# Design review of a minibinder against integration host factor subunit beta

The target was integration host factor subunit beta from Bacteroidales.

Target sequence: MTKAELVNEISVRTGISREDTLIVVEGFMSEVKRAMRKGDNIYLRGFGTFLVKTRKEKTGRNITQKSTIIIPEHKIAAFKATKDFIYENGDYMSVEGKK

Starting binder sequence: MSDDEYVEEIARLVARAMRKIREAKGKSPEEVIAVVEKYARKIRRVARRRLREIRESGGEDARESASFVKFVAGIALYTIRALARRILKKMKNS

Modelled complex:
């Protein structure tokens, strides 16, 4: 599903114009990036948390050149969904029926 | 005030701002900018009031609640400014 397809589906379901829907969707994405670039986490109850994590410096190996590569300490973006994201109440154990 | 009531108040301001910005297209670029700044001040005022209420309540989740309030206000401000930029571009091209 692309951004355009998502915007269309939201627009149809809500009755909000496609133009206005696109602006708000882009606003959401822009604000997530803006906050995380400042090192802020974003806590969305019932949905999940956008997290800024730090990856420590690590050494790696260039197999082709048989040399050592240093991967510097850096920040990454992550998302931790609530437990009920895929299964209602996080209940994946009830999905398997008998047999 | 609840988080839902806050979101509804911000949403009403955004809807009104977007309508006023579209109406200002038929007038002048200066009026479009004035509408954006008027509603930006209103949005920031509502957010500051909500942040004060959260701080005064002293709940365990105050930091997370404050983060949500700022995030919603940020989306609202982005939205009215993005519409204004689009309309100002159309006015420049006509």
């Amino acid at each position: 599903m692309t951004k355009a397809e998502l915007v269309n589906e939201i627009s149809v379901r809500t009755g909000i114009s496609r133009e206005d829907t696109l602006i708000v969707v882009e606003g959401f994405m822009s604000e997530v990036k803006r906050a995380m670039r400042k090192g802020d986490n974003i806590y969305l109850r019932g949905f999940g948390t956008f997290l800024v994590k730090t990856r420590k410096e690590k050494t790696g190996r260039n197999i082709t050149q048989k040399s050592t590569i240093i991967i510097p300490e850096h920040k990454i973006a992550a998302f931790k969904a609530t437990k009920d994201f895929i299964y209602e109440n996080g209940d994946y154990m009830s999905v398997e029926g008998k047999k | 005030m609840s988080d839902d009531e806050y979101v509804e108040e911000i949403a009403r301001l955004v809807a009104r701002a977007m309508r006023k910005i579209r109406e200002a297209k038929g007038k002048s670029p200066e009026e479009v900018i004035a509408v954006v700044e008027k509603y930006a001040r209103k949005i920031r005022r509502v957010a500051r009031r909500r942040l004060r209420e959260i701080r005064e309540s002293g709940g365990e989740d105050a930091r997370e609640s404050a983060s949500f309030v700022k995030f919603v206000a940020g989306i609202a401000l982005y939205t009215i400014r993005a519409l204004a930029r689009r309309i100002l571009k159309k006015m420049k091209n006509s």

The structures and binding outcomes described here were all predicted by computation, and none was measured.

## E64V and T79F

The first mutant combined E64V and T79F in the binder's third helix and was expected to reduce affinity sharply. In the starting design, Glu64 lay against target Tyr43 and Thr79 against target Ile23, but the mutant could not be placed reliably on the target. Phenylalanine may have been too bulky at position 79, or valine too short at position 64, though the effects could not be separated. Neither substitution was kept.

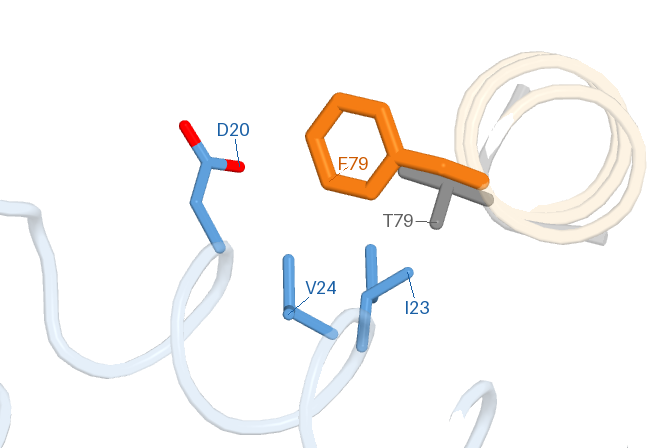
T79F near target Asp20, Ile23 and Val24, with the old side chain in gray, the new one in orange and target residues in blue. Here and below, any dashes link polar atoms that lie close in one sampled model; the text follows the consensus of the predictions, so the two can differ.

## R22N and S65R

Predicted affinity fell steeply with R22N in the first helix and S65R in the third. Binder Arg22 had formed a salt bridge with target Asp20, while Ser65 had no consistent partner. No dependable bound arrangement emerged for the mutant. A short, neutral asparagine cannot replace that charge pair, but the large new side chain at position 65 could also have been responsible. The starting design was retained.

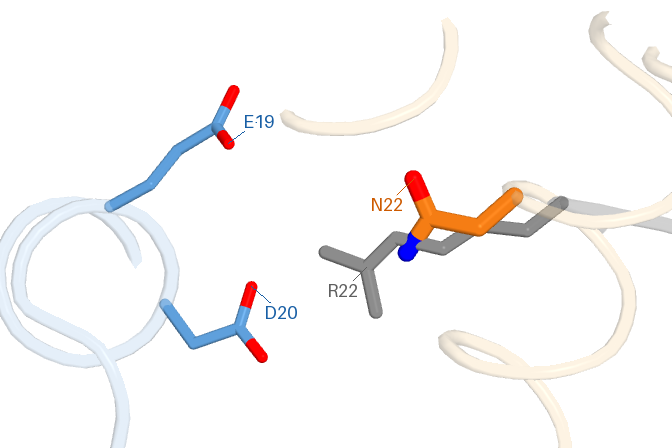
R22N beside target Glu19 and Asp20.

## Y78F

Y78F, in the third helix, was expected to leave affinity essentially unchanged. Phenylalanine covered target Glu26, Gly27 and Ser30 just as tyrosine had, and binder Ser67 picked up a contact with target Tyr43. The ring therefore seemed to matter more than its hydroxyl, plausibly because glycine leaves room for a flat group on the target helix. The substitution was not adopted.

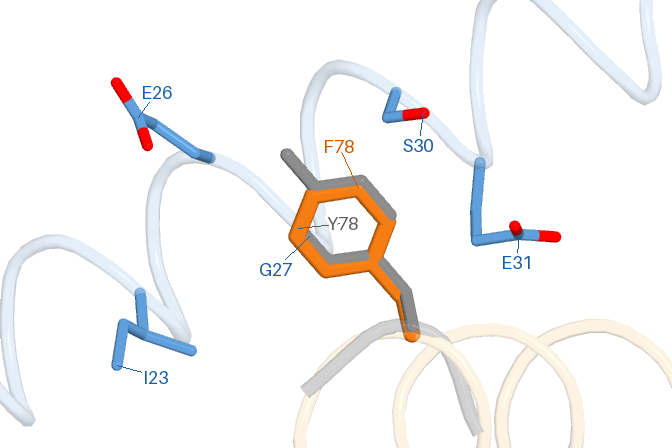
Y78F with target Ile23, Glu26, Gly27, Ser30 and Glu31.

## G74Q

A large loss of affinity was predicted for G74Q in the third helix. Binder Gly74 had only grazed target Glu31, whereas glutamine rested against it. The added contact did not itself explain the loss. One possibility was that the helices approached too closely here to accommodate a long side chain comfortably. Gly74 stayed.

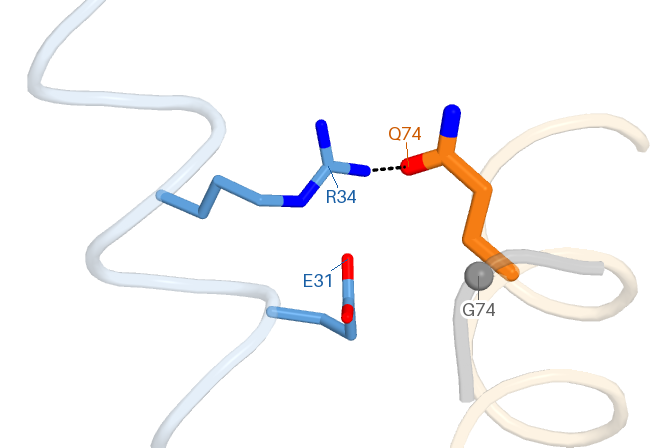
G74Q next to target Glu31 and Arg34.

## T79V

T79V, also in the third helix, was expected to enhance affinity. Threonine had contacted target Ile23, and valine reached both Ile23 and Val24. The two side chains are similar in size and branching, but valine has a methyl in place of the hydroxyl, which probably suited this nonpolar patch without crowding it. This mutant became the best design so far.

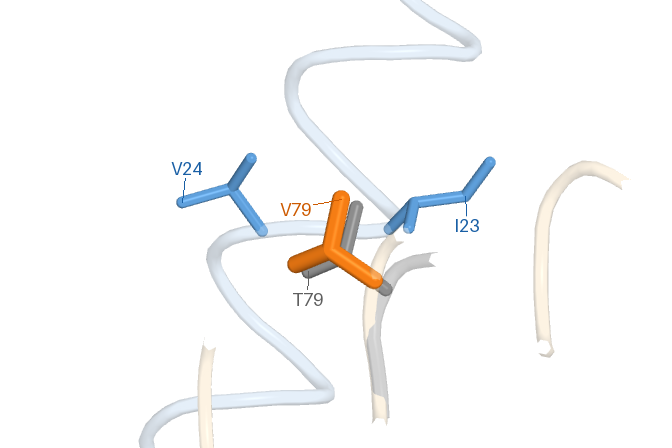
T79V with target Ile23 and Val24.

## K92A

Added to the Val79 design, K92A made no appreciable difference to predicted affinity. Position 92 lay near the end of the binder's third helix, where neither lysine nor alanine engaged the target consistently. Lys92 was left in place.

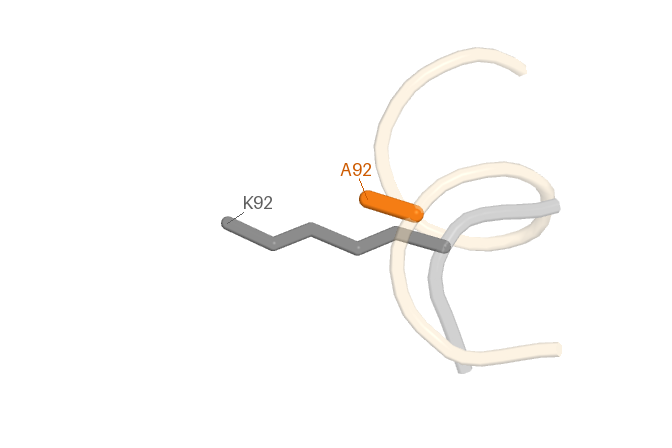
K92A, with no target residue near enough to be drawn.

## Y78R and K90R

Together, the third-helix substitutions Y78R and K90R were expected to reduce affinity greatly. Binder Arg78 kept tyrosine's contacts with target Gly27 and Ser30, lost Glu26 and formed a salt bridge with Glu31, but it also came up against the positively charged target Arg34. At binder position 90, lysine and arginine both paired with target Glu19.

Position 78 was thus the likelier cause, although it was not isolated. Charge repulsion and loss of the ring may have outweighed the new salt bridge. The pair was discarded.

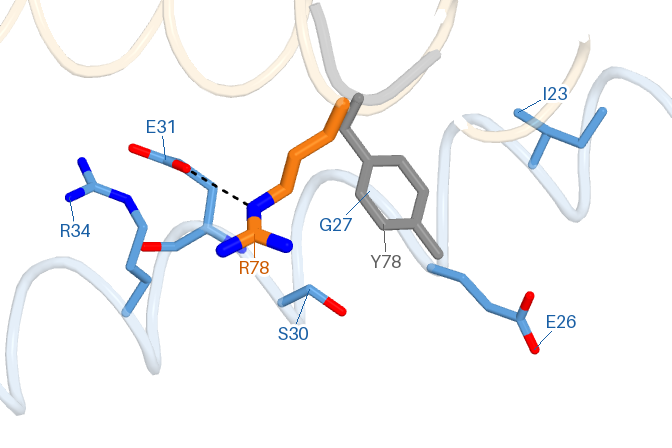
Y78R among target Ile23, Glu26, Gly27, Ser30, Glu31 and Arg34.

## M18F and V79S

The mutant carrying M18F in the first helix and V79S in the third was expected to enhance affinity. Binder Phe18 lay against target Asp20, as methionine had. Ser79 only brushed target Ile23 and Val24, giving up valine's closer packing, while binder Arg22 gained a salt bridge with target Glu19.

The rigid ring may have settled the first helix in a better position, or the smaller serine may have let the surfaces adjust. Neither substitution could be credited alone, and serine might even have carried a cost that phenylalanine offset. Both went forward in the best design so far.

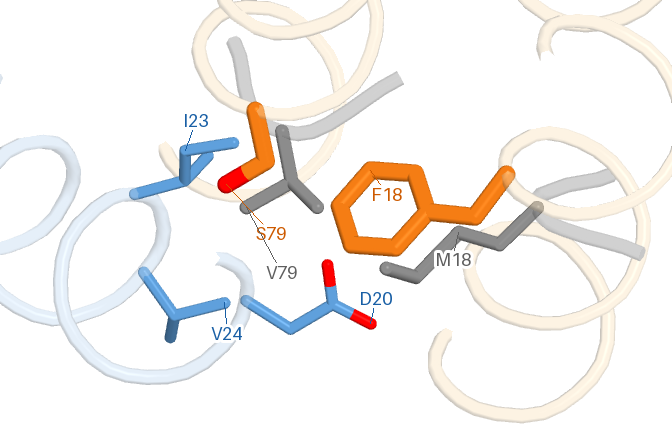
M18F and V79S with target Asp20, Ile23 and Val24.

## F71Y

F71Y, in the third helix, was expected to reduce affinity severely. Binder Phe71 occupied a largely hydrophobic pocket formed by target Phe28, Glu31, Val32, Ile42 and Leu44. Tyrosine kept these neighbours and made a hydrogen bond to the Phe28 backbone, but binder Ser67 lost its hydrogen bond to the backbone of target Asn41.

Burying a hydroxyl costs its interactions with water, and making room for it may also have displaced the binder helix. Phe71 was retained.

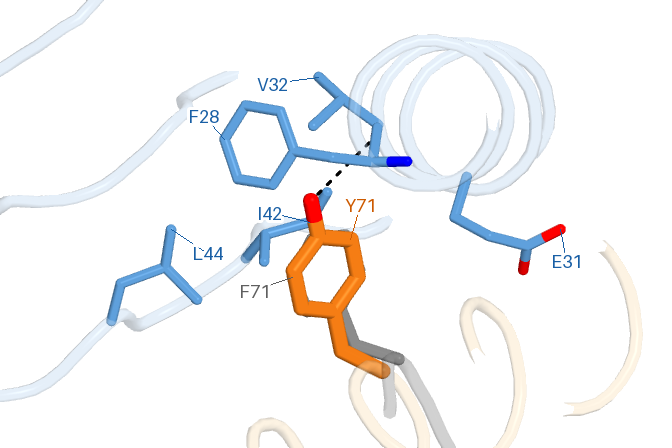
F71Y among target Phe28, Glu31, Val32, Ile42 and Leu44.

## I75V

Predicted affinity held steady with I75V in the third helix. Both side chains touched target Gly27, Phe28 and Glu31, suggesting that the smaller branched residue still supplied the useful nonpolar surface. With no gain, the substitution was not carried forward.

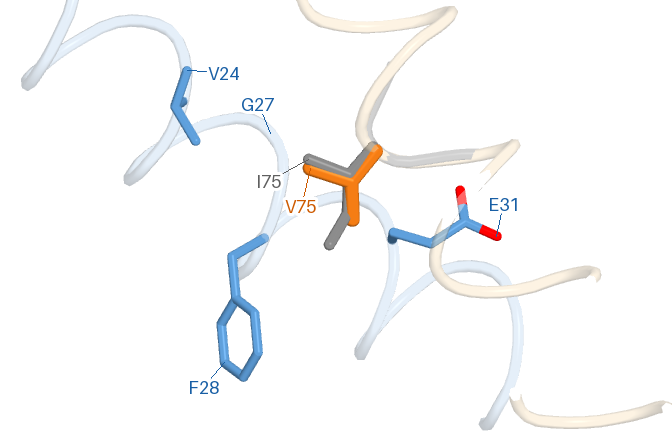
I75V with target Val24, Gly27, Phe28 and Glu31.

## E60K and I75V

Combining E60K with I75V was expected to have little effect on affinity. Binder position 60 sat in a loop and had no lasting contact with the target in either charge state. Val75 again preserved isoleucine's contacts with target Gly27, Phe28 and Glu31. The best design so far was unchanged.

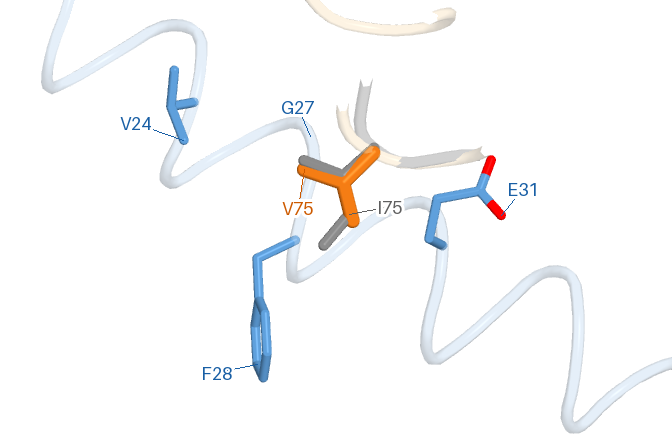
I75V in the mutant that also carried E60K, near target Val24, Gly27, Phe28 and Glu31.

## V35T and K90R

V35T in the second helix and K90R in the third left predicted affinity about where it was. Neither residue at binder position 35 engaged the target steadily. Lys90 only skimmed target Glu19 in this background, and arginine formed a salt bridge with it, while the bridge between binder Asp3 and target Arg45 disappeared. These changes may have cancelled, or both bridges may have been worth little. Neither substitution was kept.

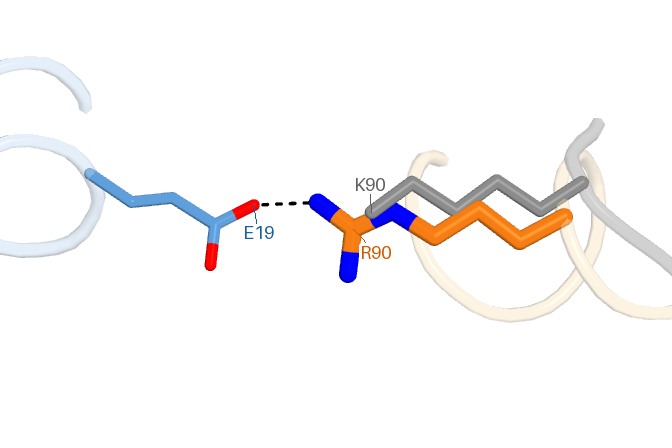
K90R beside target Glu19.

## F18L and R22K

A steep drop in affinity was expected from the first-helix pair F18L and R22K. Leu18 still touched target Asp20, but Lys22 paired only with Asp20, whereas arginine had spanned Glu19 and Asp20. Arginine's broad guanidinium group can engage neighbouring carboxylates more readily than lysine's amine. Losing that reach, the ring at position 18 or both could have explained the result, so no single cause was established. Phe18 and Arg22 stayed.

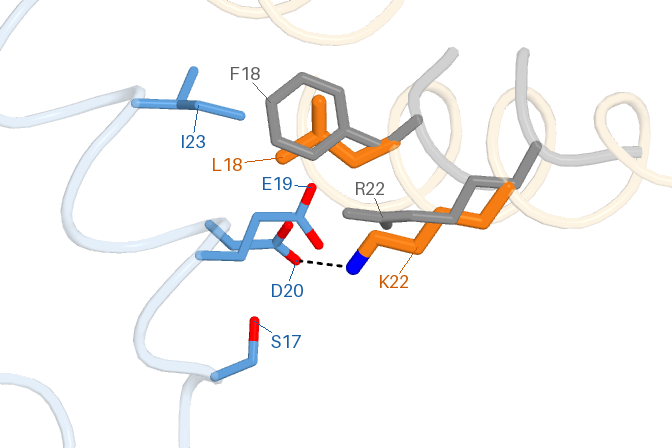
F18L and R22K with target Ser17, Glu19, Asp20 and Ile23.

## Y78R and R86K

Y78R with R86K, both in the third helix, was expected to reduce affinity. Binder Arg78 again gave up target Glu26 and paired with Glu31 while sitting near the like charge of Arg34. Lys86 kept arginine's salt bridge with target Glu19 but lost its contact with Ile23, which binder Phe18 now touched.

A second unfavourable prediction involving Arg78 strengthened the case against it, although R86K may have contributed. The mutant was set aside.

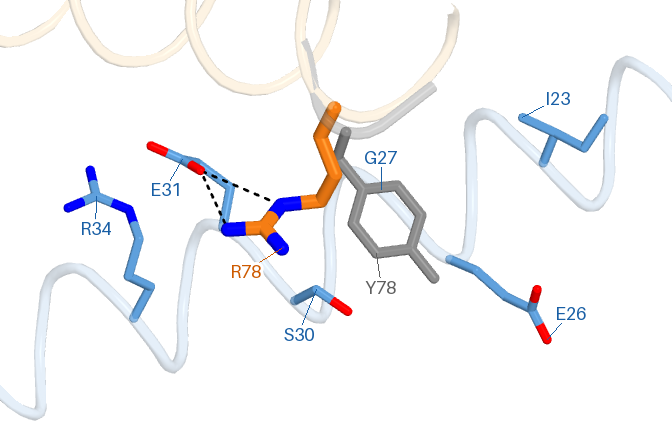
Y78R in the mutant that also carried R86K, with target Ile23, Glu26, Gly27, Ser30, Glu31 and Arg34.

## K92A in the Phe18 and Ser79 background

In this background, K92A was again expected to be neutral for affinity. Neither side chain at this third-helix position had a regular partner on the target. The salt bridge between binder Asp3 and target Arg45 was lost, which suggested that it contributed little. The substitution was not retained.

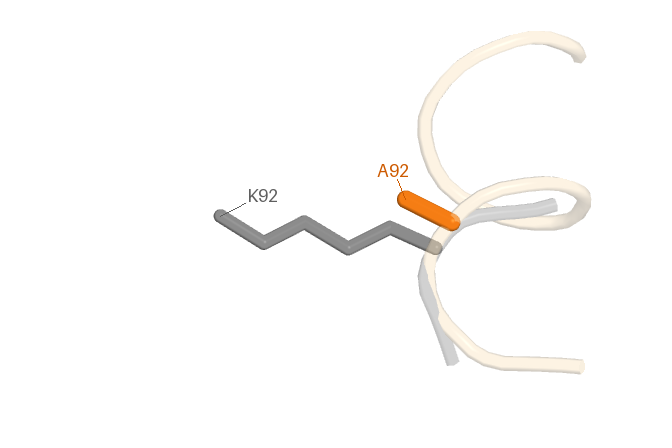
K92A, with no target residue within drawing distance.

## F18Q and S79T

F18Q in the first helix and S79T in the third were expected to reduce affinity drastically. Phe18 had rested on target Asp20 and Ser79 had lightly touched Ile23 and Val24, but the mutant had no reliably predicted binding position. Threonine had been compatible with a modelled complex in the starting design, so suspicion fell more on the polar Gln18, though the pair did not establish this. Both were dropped.

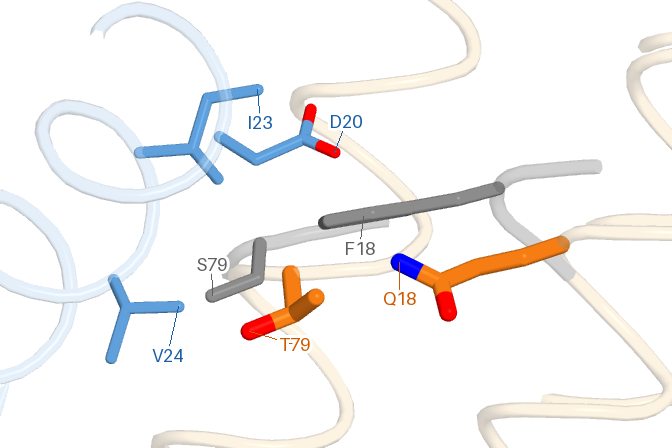
F18Q and S79T near target Asp20, Ile23 and Val24.

## R16E

No meaningful change in affinity was predicted for R16E in the first helix. Neither arginine nor glutamate made persistent contact with the target, which probably explained why the charge reversal was tolerated. Arg16 remained.

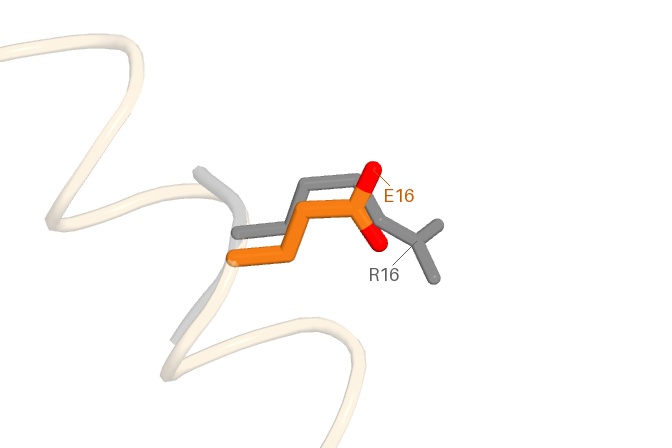
R16E, with no target residue close enough to show.

## V35T and I75V

The mutant with V35T in the second helix and I75V in the third was expected to bind about as well as the best design so far. Position 35 still had no steady partner, and Val75 met target Gly27, Phe28 and Glu31 as isoleucine had. This agreed with the earlier mutants containing either substitution, and neither was adopted.

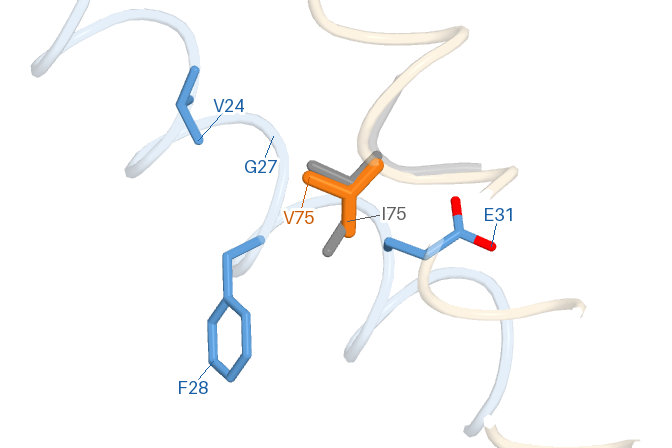
I75V in the mutant that also carried V35T, beside target Val24, Gly27, Phe28 and Glu31.

## The final design: M18F and T79S

The best design overall differed from the start by M18F and T79S, with position 79 having passed through valine. It was expected to have much higher affinity than the starting binder, and its interface was predicted with confidence.

Final binder sequence: MSDDEYVEEIARLVARAFRKIREAKGKSPEEVIAVVEKYARKIRRVARRRLREIRESGGEDARESASFVKFVAGIALYSIRALARRILKKMKNS

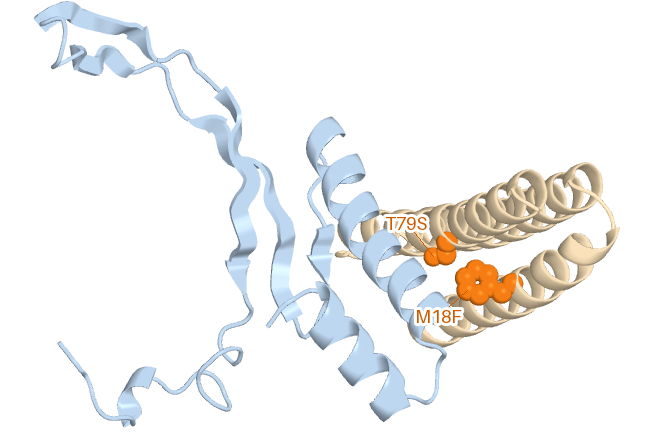
The whole final complex, with the target in pale blue, the binder in pale orange and the side chains changed by M18F and T79S as orange spheres.

## What the predictions favored

The binder's third helix carried most of the interface. The predictions favored phenylalanine at position 71, in the pocket lined by target Phe28, Val32, Ile42 and Leu44. They accepted isoleucine or valine at position 75, and tyrosine or phenylalanine at position 78, over target Gly27. Glycine was preferred to glutamine at position 74. Compact residues appeared to suit position 79: valine improved on threonine, while serine was assessed only alongside other changes at position 18.

At the target's acidic Glu19 and Asp20, the favored combination was binder Phe18, Arg22 and Arg86, though none was varied alone. Supporting contacts, whose individual value remained unknown, joined binder Glu64 to target Tyr43, Ser67 to the Asn41 backbone, Phe68 to Leu44 and Leu83 to Ile23.

The predictions argued most directly against a hydroxyl on the ring at position 71 and glutamine at position 74. Paired substitutions also cautioned against arginine at position 78 near target Arg34, a bulky ring at 79, leucine or glutamine at 18, and replacing Arg22. The substitutions tried at binder positions 16, 35, 60, 90 and 92 offered no predicted gain, and a new hydrogen bond or salt bridge did not reliably signal higher predicted affinity.